The target is the addiction module toxin RelE from the Patescibacteria group.

Target sequence: MKKVVILDPQADKEFCKLEDDVQDEFLSLIKMLTENGKLEYPDGKKIDKQLFEARVKIKNIYRGFYAYIRNNQIVILHLFQKKTQKTPLRNLKLAHKRLKIYE

Starting nanobody, numbered sequentially along the chain: EVQLVESGGRLVRTGGSLRLSCAASGFTHSYFFLGWFRQAPGKEREVVAAIRRSSGKTWHADSVKGRFTISRDNAKNTVYLQMNSLKPEDTAVYYCAAIEYFTSSDSYVLYWGQGTQVTVSS

Structure prediction before any mutation:
């Protein structure tokens, strides 16, 4: 089912700081979200009741938290480089904080 | 709800120049490129040029390289196509496009303008 994908304004700033090749990998996933309404593992993963993770690996590991919101939309909330095996809790908290704007 | 309005299309002679403009309104964070496509009579719509929103990096189709230049006004949501050394084969309806995904071999357009006619006479 086709969806509309938007970036939270702060996530858009994070996106624009990524190198072009990383941006292009995320855009490939964003296109899949638009066309299919979801990402399949390993490109995507459900994190909790509300949040999902888009997964990019090109030289380094990158993650993008996204959520399904009203009006058939998907919002990308936070993009970051994963520098350790565990995602620091601050990234999850930030995504949830931004998500409150869309509830 | 992004609206794209093209202007500037007209009749010009071979070798002439023309500048197309596209004003984007209703902006959302849903597209990552702006671009120009064209459709000649009896042919499929083809990409002419694109510009990346984040960096302003440009791409041009081989058929127009050196003759056409895409640019953007950062202060306004306006994209331009400067068309020089026009040839009869450039005759087409030119469309502004808001593009989610763009590579040299593939694109996904979210919003189209209504088009502006460019006619190049010999």
């Amino acid at each position: 089912m086709k969806k509309v994908v938007i970036l939270d304004p702060q996530a858009d700033k994070e996106f624009c700081k990524l190198e072009d090749d990383v941006q292009d990998e995320f855009l490939s996933l964003i296109k899949m979200l638009t066309e299919n309404g979801k990402l399949e593992y390993p490109d995507g993963k459900k994190i909790d009741k509300q949040l999902f993770e888009a997964r990019v690996k090109i030289k380094n590991i990158y993650r993008g938290f996204y959520a399904y919101i009203r009006n058939n939309q998907i919002v990308i909330l936070h993009l970051f480089q994963k520098k350790t095996q565990k995602t620091p809790l601050r990234n999850l908290k930030l995504a949830h904080k931004r998500l409150k704007i869309y509830e | 709800e992004v609206q794209l309005v093209e202007s500037g299309g007209r009749l010009v002679r071979t070798g002439g120049s023309l500048r197309l403009s596209c004003a984007a309104s209703g902006f959302t964070h849903s597209y990552f490129f702006l671009g120009w496509f064209r459709q000649a009579p009896g042919k499929e719509r083809e990409v002419v040029a694109a510009i990346r929103r984040s960096s302003g990096k440009t791409w041009h189709a081989d058929s127009v390289k050196g003759r056409f230049t895409i640019s953007r006004d950062n202060a306004k949501n306006t994209v331009y196509l400067q068309m020089n050394s026009l040839k009869p084969e450039d005759t087409a309806v030119y469309y502004c496009a808001a593009i989610e995904y763009f590579t040299s071999s593939d694109s996904y357009v979210l919003y189209w303008g209504q088009g502006t006619q460019v006619t190049v006479s010999s």

Every structure and outcome here is a computed prediction, with no experiment to confirm it.

Do the nanobody edits S30→K, F32→W, R52→E and Y108→H improve binding, or are they a liability?

Prediction: They are a large liability, and the starting design remains the reference. The candidate cannot be placed reliably on the target. Binder R52 normally forms a salt bridge with target D24 and lies against D20, so glutamate probably meets repulsion there, though any of the other edits could share the blame.

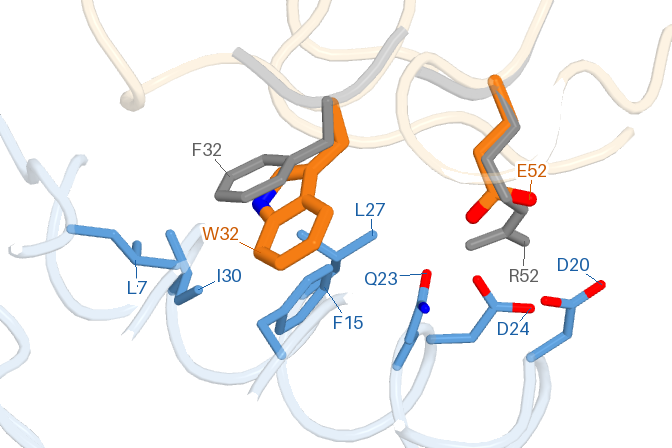
F32→W and R52→E overlaid on the reference pose near target F15, D20, D24 and L27, with old side chains gray, new ones orange and target residues blue. Here and below, any dashes link polar atoms that lie close in one sampled model; the text goes by what most predictions agree on, which may be fewer bonds.

Does R52→S alone leave binding unchanged?

Prediction: No, modelled binding falls sharply, and no dependable complex emerges. Arginine reaches target D20, Q23 and D24. Serine brings no repelling charge, which suggests that simply losing the long, positive side chain is enough to do the damage.

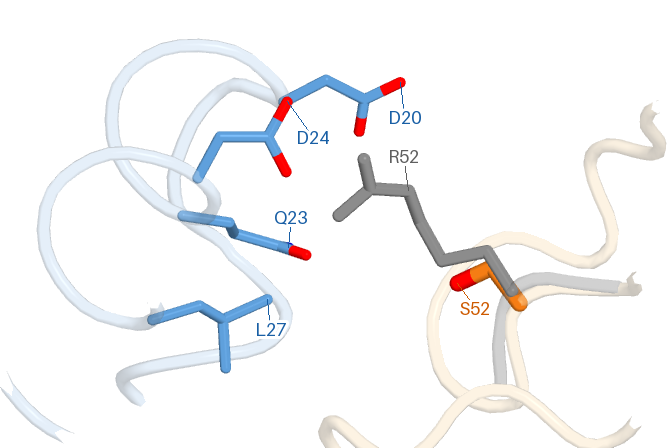
R52→S overlaid on the reference pose, with target D20, Q23, D24 and L27.

Is the candidate with R53→K and E100→W an improvement over the reference?

Prediction: No, it is a step backward. Lysine keeps the charge at binder position 53 but only grazes target D12, where arginine makes a salt bridge. Tryptophan still touches target I30 but gives up glutamate's hydrogen bond to T34. Either loss could matter.

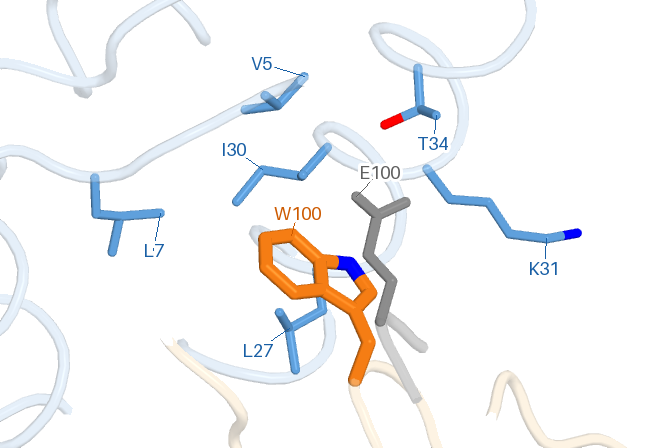
E100→W with target V5, L7, I30 and T34.

Would you label T103→V a gain, a loss or neutral for binding?

Prediction: A gain, and this candidate becomes the reference. Neither side chain at this CDR3 position holds a steady contact with the target. Elsewhere, binder Y108 gains contact with target E35, while binder D106 loses its salt bridge to target K31. The contacts do not explain the improvement.

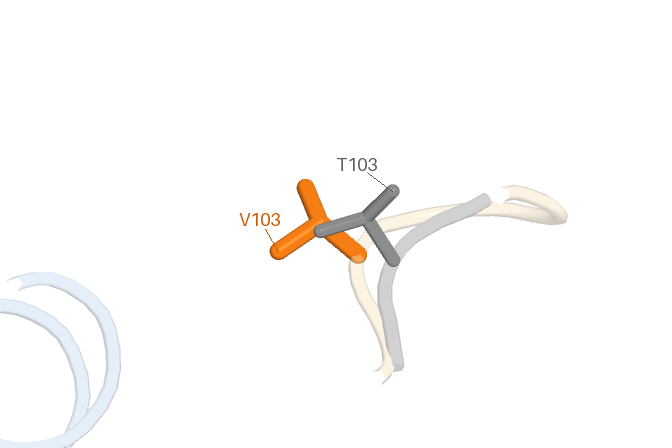
T103→V, with no target residue near enough to be drawn.

Does Y108→N help binding, or is it a liability?

Prediction: It is a serious liability. The CDR3 tyrosine rests on target K31, T34 and E35, whereas the smaller asparagine finds no lasting partner. Binder H29 also loses its hold on target L7 and P9, so the ring may help seat the whole nanobody.

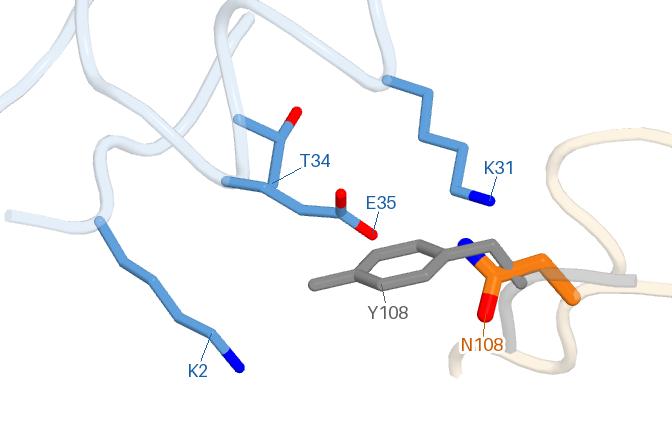
Y108→N with target K2, K31, T34 and E35.

Do S30→G and E100→Q leave binding unchanged?

Prediction: No, computed binding goes up, and both edits join the reference. In CDR1, serine only brushes target V5 and I6, while glycine hydrogen-bonds through its backbone to target D12. In CDR3, glutamine trades glutamate's hydrogen bond with target T34 for one with the backbone of V5. Binder S55 also gains a bond to target D20, though binder H29 lets go of target L7. Glycine's flexibility and glutamine's ability to donate hydrogen bonds may both contribute.

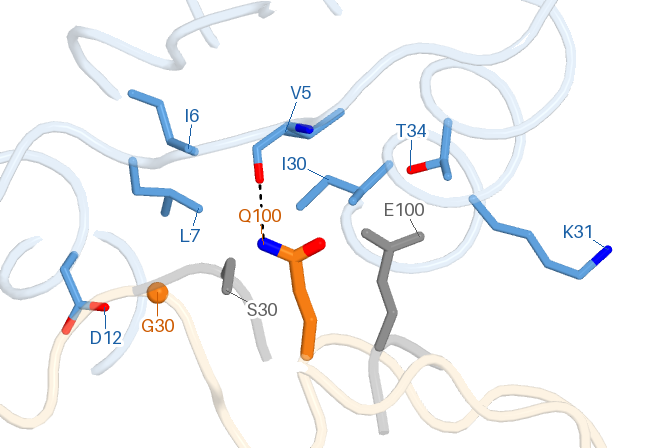
E100→Q and S30→G with target V5, I6, D12 and T34.

Is the F32→Y candidate an improvement over the reference?

Prediction: No, it is a long step backward. Binder F32 sits among target L7, F15, C16 and L27. Tyrosine keeps those contacts and adds a hydrogen bond to target D12, but binder R53 loses its salt bridge to that same aspartate. The hydroxyl may disrupt a more valuable interaction than it creates.

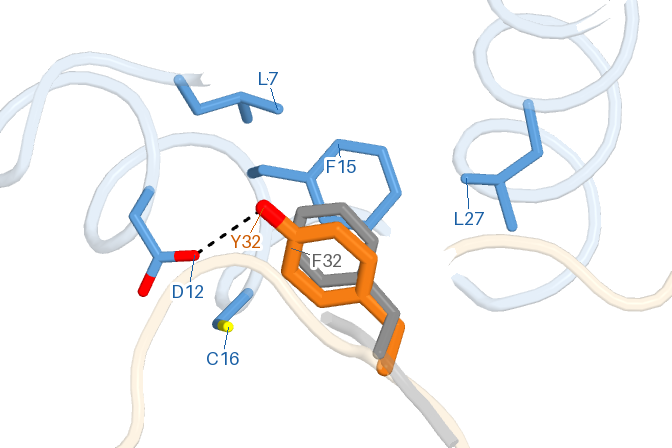
F32→Y with target L7, D12, F15, C16 and L27.

Is F33→M a gain, a loss or neutral?

Prediction: A large loss. Binder F33 lies against target L27, and methionine keeps no stable contact. Nearby, binder H29 and G30 lose contacts with target D12, suggesting that the rigid ring also supports the shape of CDR1.

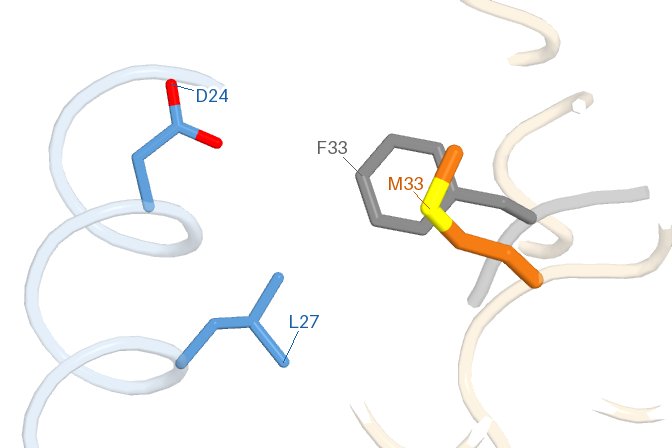
F33→M with target D24 and L27.

Do F33→V, R53→G, S55→M and Y108→R improve binding, or do they hinder it?

Prediction: They hinder it severely, leaving no trustworthy binding arrangement. The edits remove the rings that touch target L27 and T34, the salt bridge to D12 and a hydrogen bond to D20. Their individual costs cannot be separated.

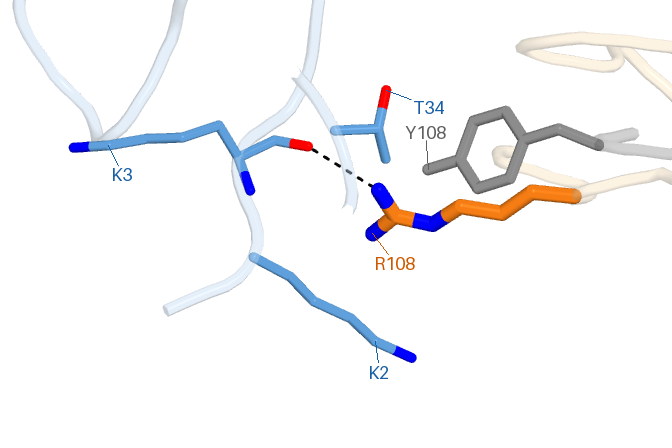
Y108→R with target K2, K3 and T34.

Does binding stay the same with H29→R, R52→L, R53→K and Y108→L?

Prediction: No, it is expected to drop steeply, and the nanobody's placement becomes uncertain. Both CDR2 arginines that pair with target D12, D20 and D24 are replaced. Leucine cannot form a salt bridge, making R52→L a plausible contributor, in line with R52→S.

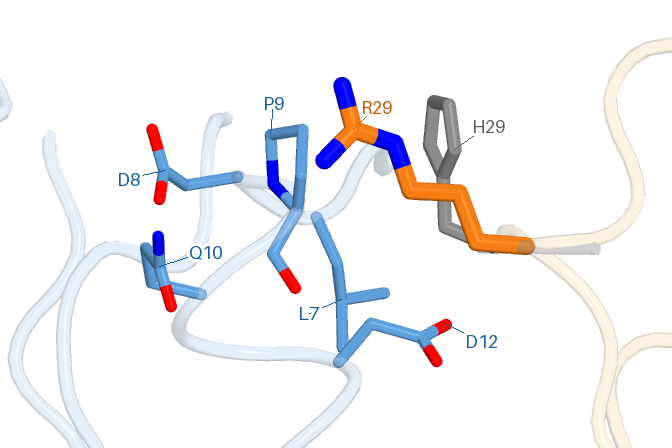
H29→R overlaid on the reference pose, with target L7, P9 and D12.

Does the F32→I candidate improve on the reference?

Prediction: No, it is a step backward. Isoleucine still meets target F15 and L27 but misses L7 and C16. Being hydrophobic is apparently not enough, as this patch seems to need the breadth of the phenyl ring.

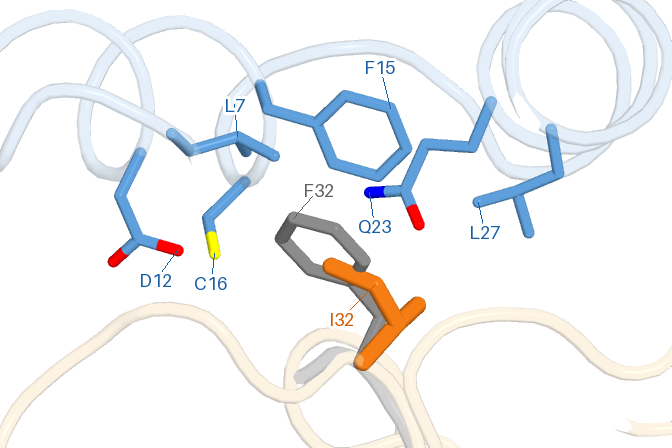
F32→I with target L7, F15, C16 and L27.

Do H29→S, F32→H, V103→T and Y108→D add up to a gain, a loss or no change?

Prediction: A large loss. Serine loses contact with target P9, histidine with L7 and C16, and threonine with L27, which binder V103 touches in the current reference. Binder D108 forms a salt bridge with target K31, but binder G30 and Q100 lose their hydrogen bonds. The new charge pair seems unable to repay those losses.

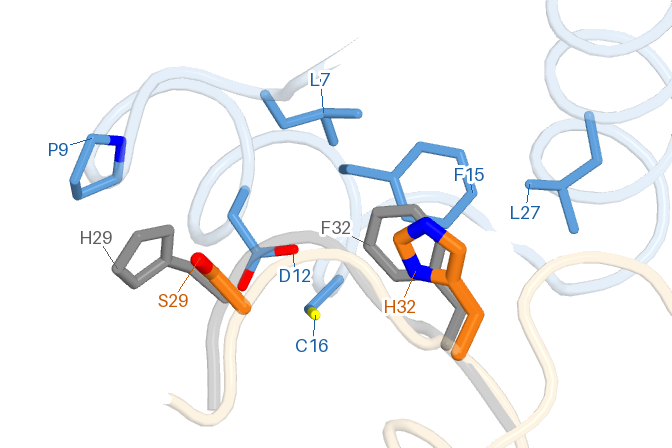
F32→H and H29→S with target L7, P9, F15 and L27.

Are G30→V and Y101→F a benefit to binding, or a liability?

Prediction: A major liability. Valine touches target I6 but forfeits glycine's backbone bond to D12. Phenylalanine keeps tyrosine's contacts with target L27 and K31 and adds T34. The change at binder position 30 looks the likelier cause, although neither edit is tested alone.

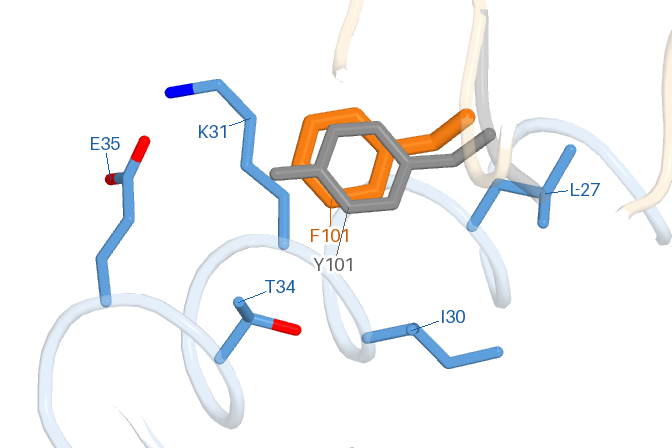
Y101→F with target L27, I30, K31 and T34.

Does H29→S alone leave binding unchanged?

Prediction: Yes, modelled binding is about the same, and the reference keeps its histidine. Serine gives up contact with target P9, stays against D12 and hydrogen-bonds to the backbone of L7. The exchange appears roughly even.

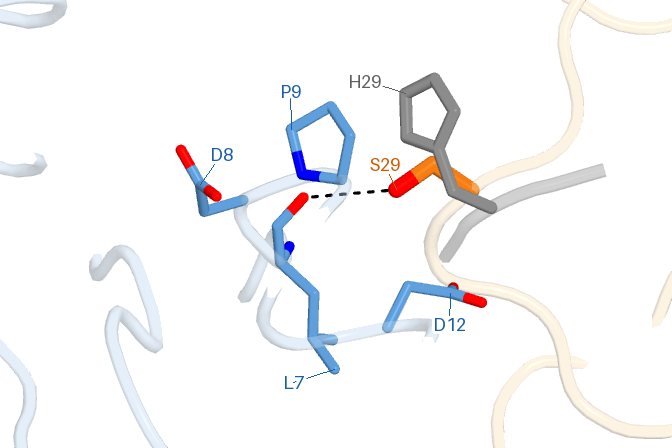
H29→S with target L7, D8, P9 and D12.

Is the candidate with F32→L and K57→H better than the reference?

Prediction: No, it is much worse, with no convincing fit to the target. Binder K57 only skims target D20, whereas binder F32 is surrounded by hydrophobic partners. Losing the ring is the more probable cause, given F32→I, but histidine may add to the harm.

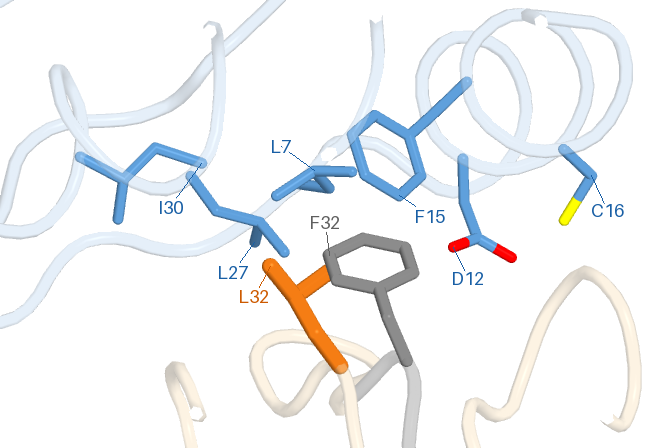
F32→L with target L7, F15, C16 and L27.

How would you label H29→R, F32→P, V103→D and Y108→R together: gain, loss or neutral?

Prediction: A heavy loss. Both arginines make only glancing contact, and proline reaches target F15 and L27 but not L7 or C16. Aspartate swaps valine's contact with target L27 for a salt bridge to K31. Once again, pairing with that lysine does not seem to offset lost packing.

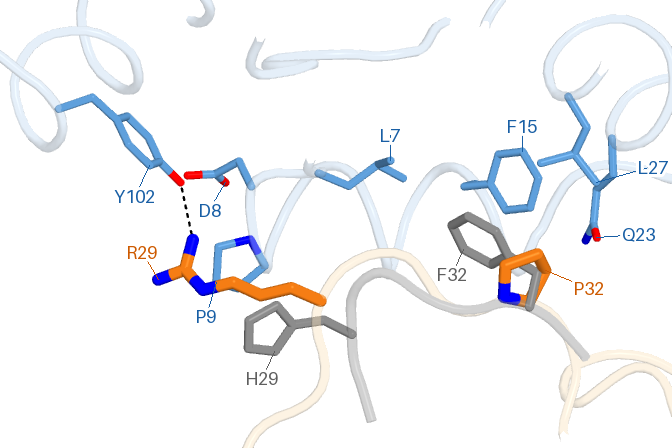
F32→P and H29→R with target L7, P9, F15 and L27.

Does S55→N improve binding, or is it a liability?

Prediction: It is a large liability, even though asparagine keeps serine's hydrogen bond to target D20. Other contacts shift both ways: binder G30 loses its bond to target D12, for example, while binder H29 regains one to target L7. The bulkier side chain may nudge the loops, but the contacts do not account for so large an effect.

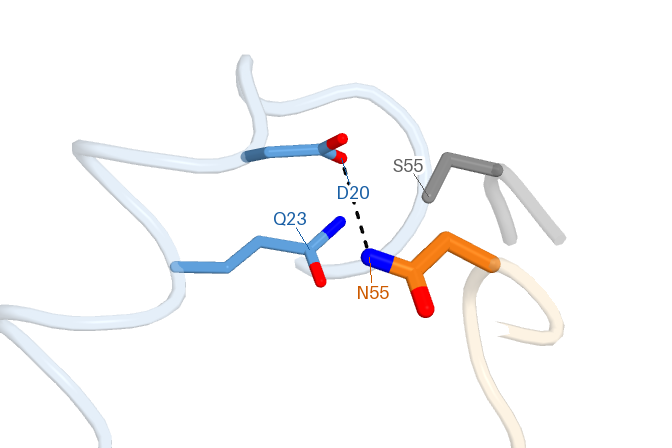
S55→N with target D20 and Q23.

Do H29→S, Y31→T, L34→I and K57→S leave binding unchanged?

Prediction: No, computed binding goes up, and these edits are carried forward. Binder S57 hydrogen-bonds to target D20, which lysine hardly engages. Binder S29 gives up target P9 but lies against L7 and bonds to its backbone. Binder T31 only grazes target D12, and binder I34, like the leucine it replaces, has no steady contact. Because H29→S alone is neutral, the gain probably involves the other edits, perhaps through the new bond to D20.

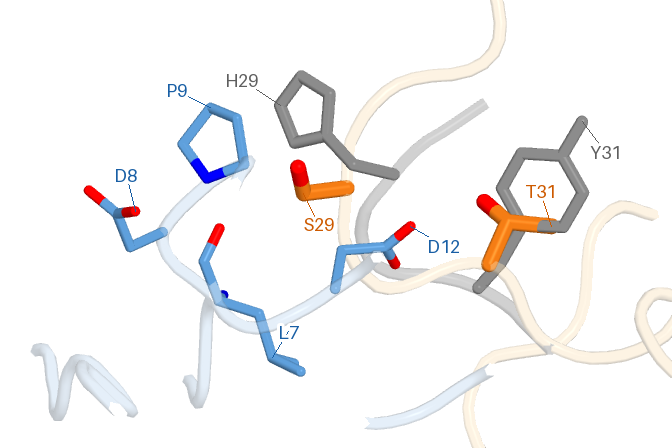
H29→S and Y31→T with target L7, D8, P9 and D12.

This candidate is the best overall, carrying H29→S, S30→G, Y31→T, L34→I, K57→S, E100→Q and T103→V. Its interface is modelled with confidence, and its predicted binding is far better than that of the starting design.

Final sequence: EVQLVESGGRLVRTGGSLRLSCAASGFTSGTFFIGWFRQAPGKEREVVAAIRRSSGSTWHADSVKGRFTISRDNAKNTVYLQMNSLKPEDTAVYYCAAIQYFVSSDSYVLYWGQGTQVTVSS

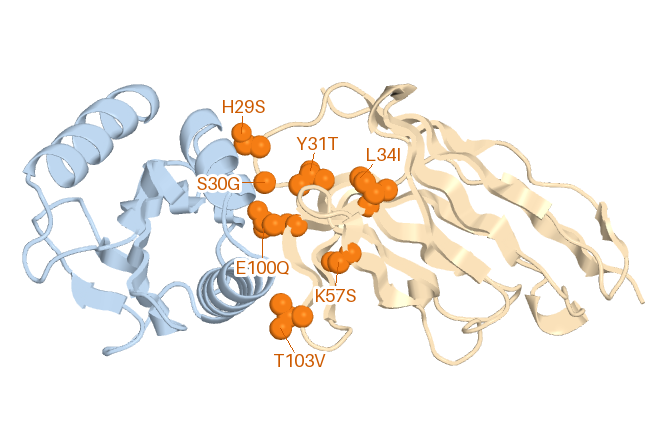
The final complex, with the target pale blue, the binder pale orange and side chains that differ from the start as orange spheres.

The predictions favor a binder that covers RelE's hydrophobic patch with aromatic rings. Binder position 32 prefers phenylalanine against target L7, F15, C16 and L27, and both adding a hydroxyl and switching to isoleucine hurt. Binder F33 against target L27 and binder Y108 against target T34 are also costly to replace. Binder Y101 and V103 complete the cover around target L27.

At the target's acidic residues, the predictions favor arginines supported by small hydrogen-bonding side chains. Binder R52 pairs with target D20 and D24, and binder R53 with target D12, while binder serines 54, 55 and 57 bond to target Q23 or D20. The best design also uses backbone hydrogen bonds, linking binder S29, G30 and Q100 to target L7, D12 and V5 respectively, though none is shown to help by itself.

The changes to avoid are removing the positive charge at binder position 52, enlarging S55 to asparagine, and trading the aromatic rings for smaller or charged side chains. A new hydrogen bond or salt bridge is not expected to help if it unseats the contacts already there.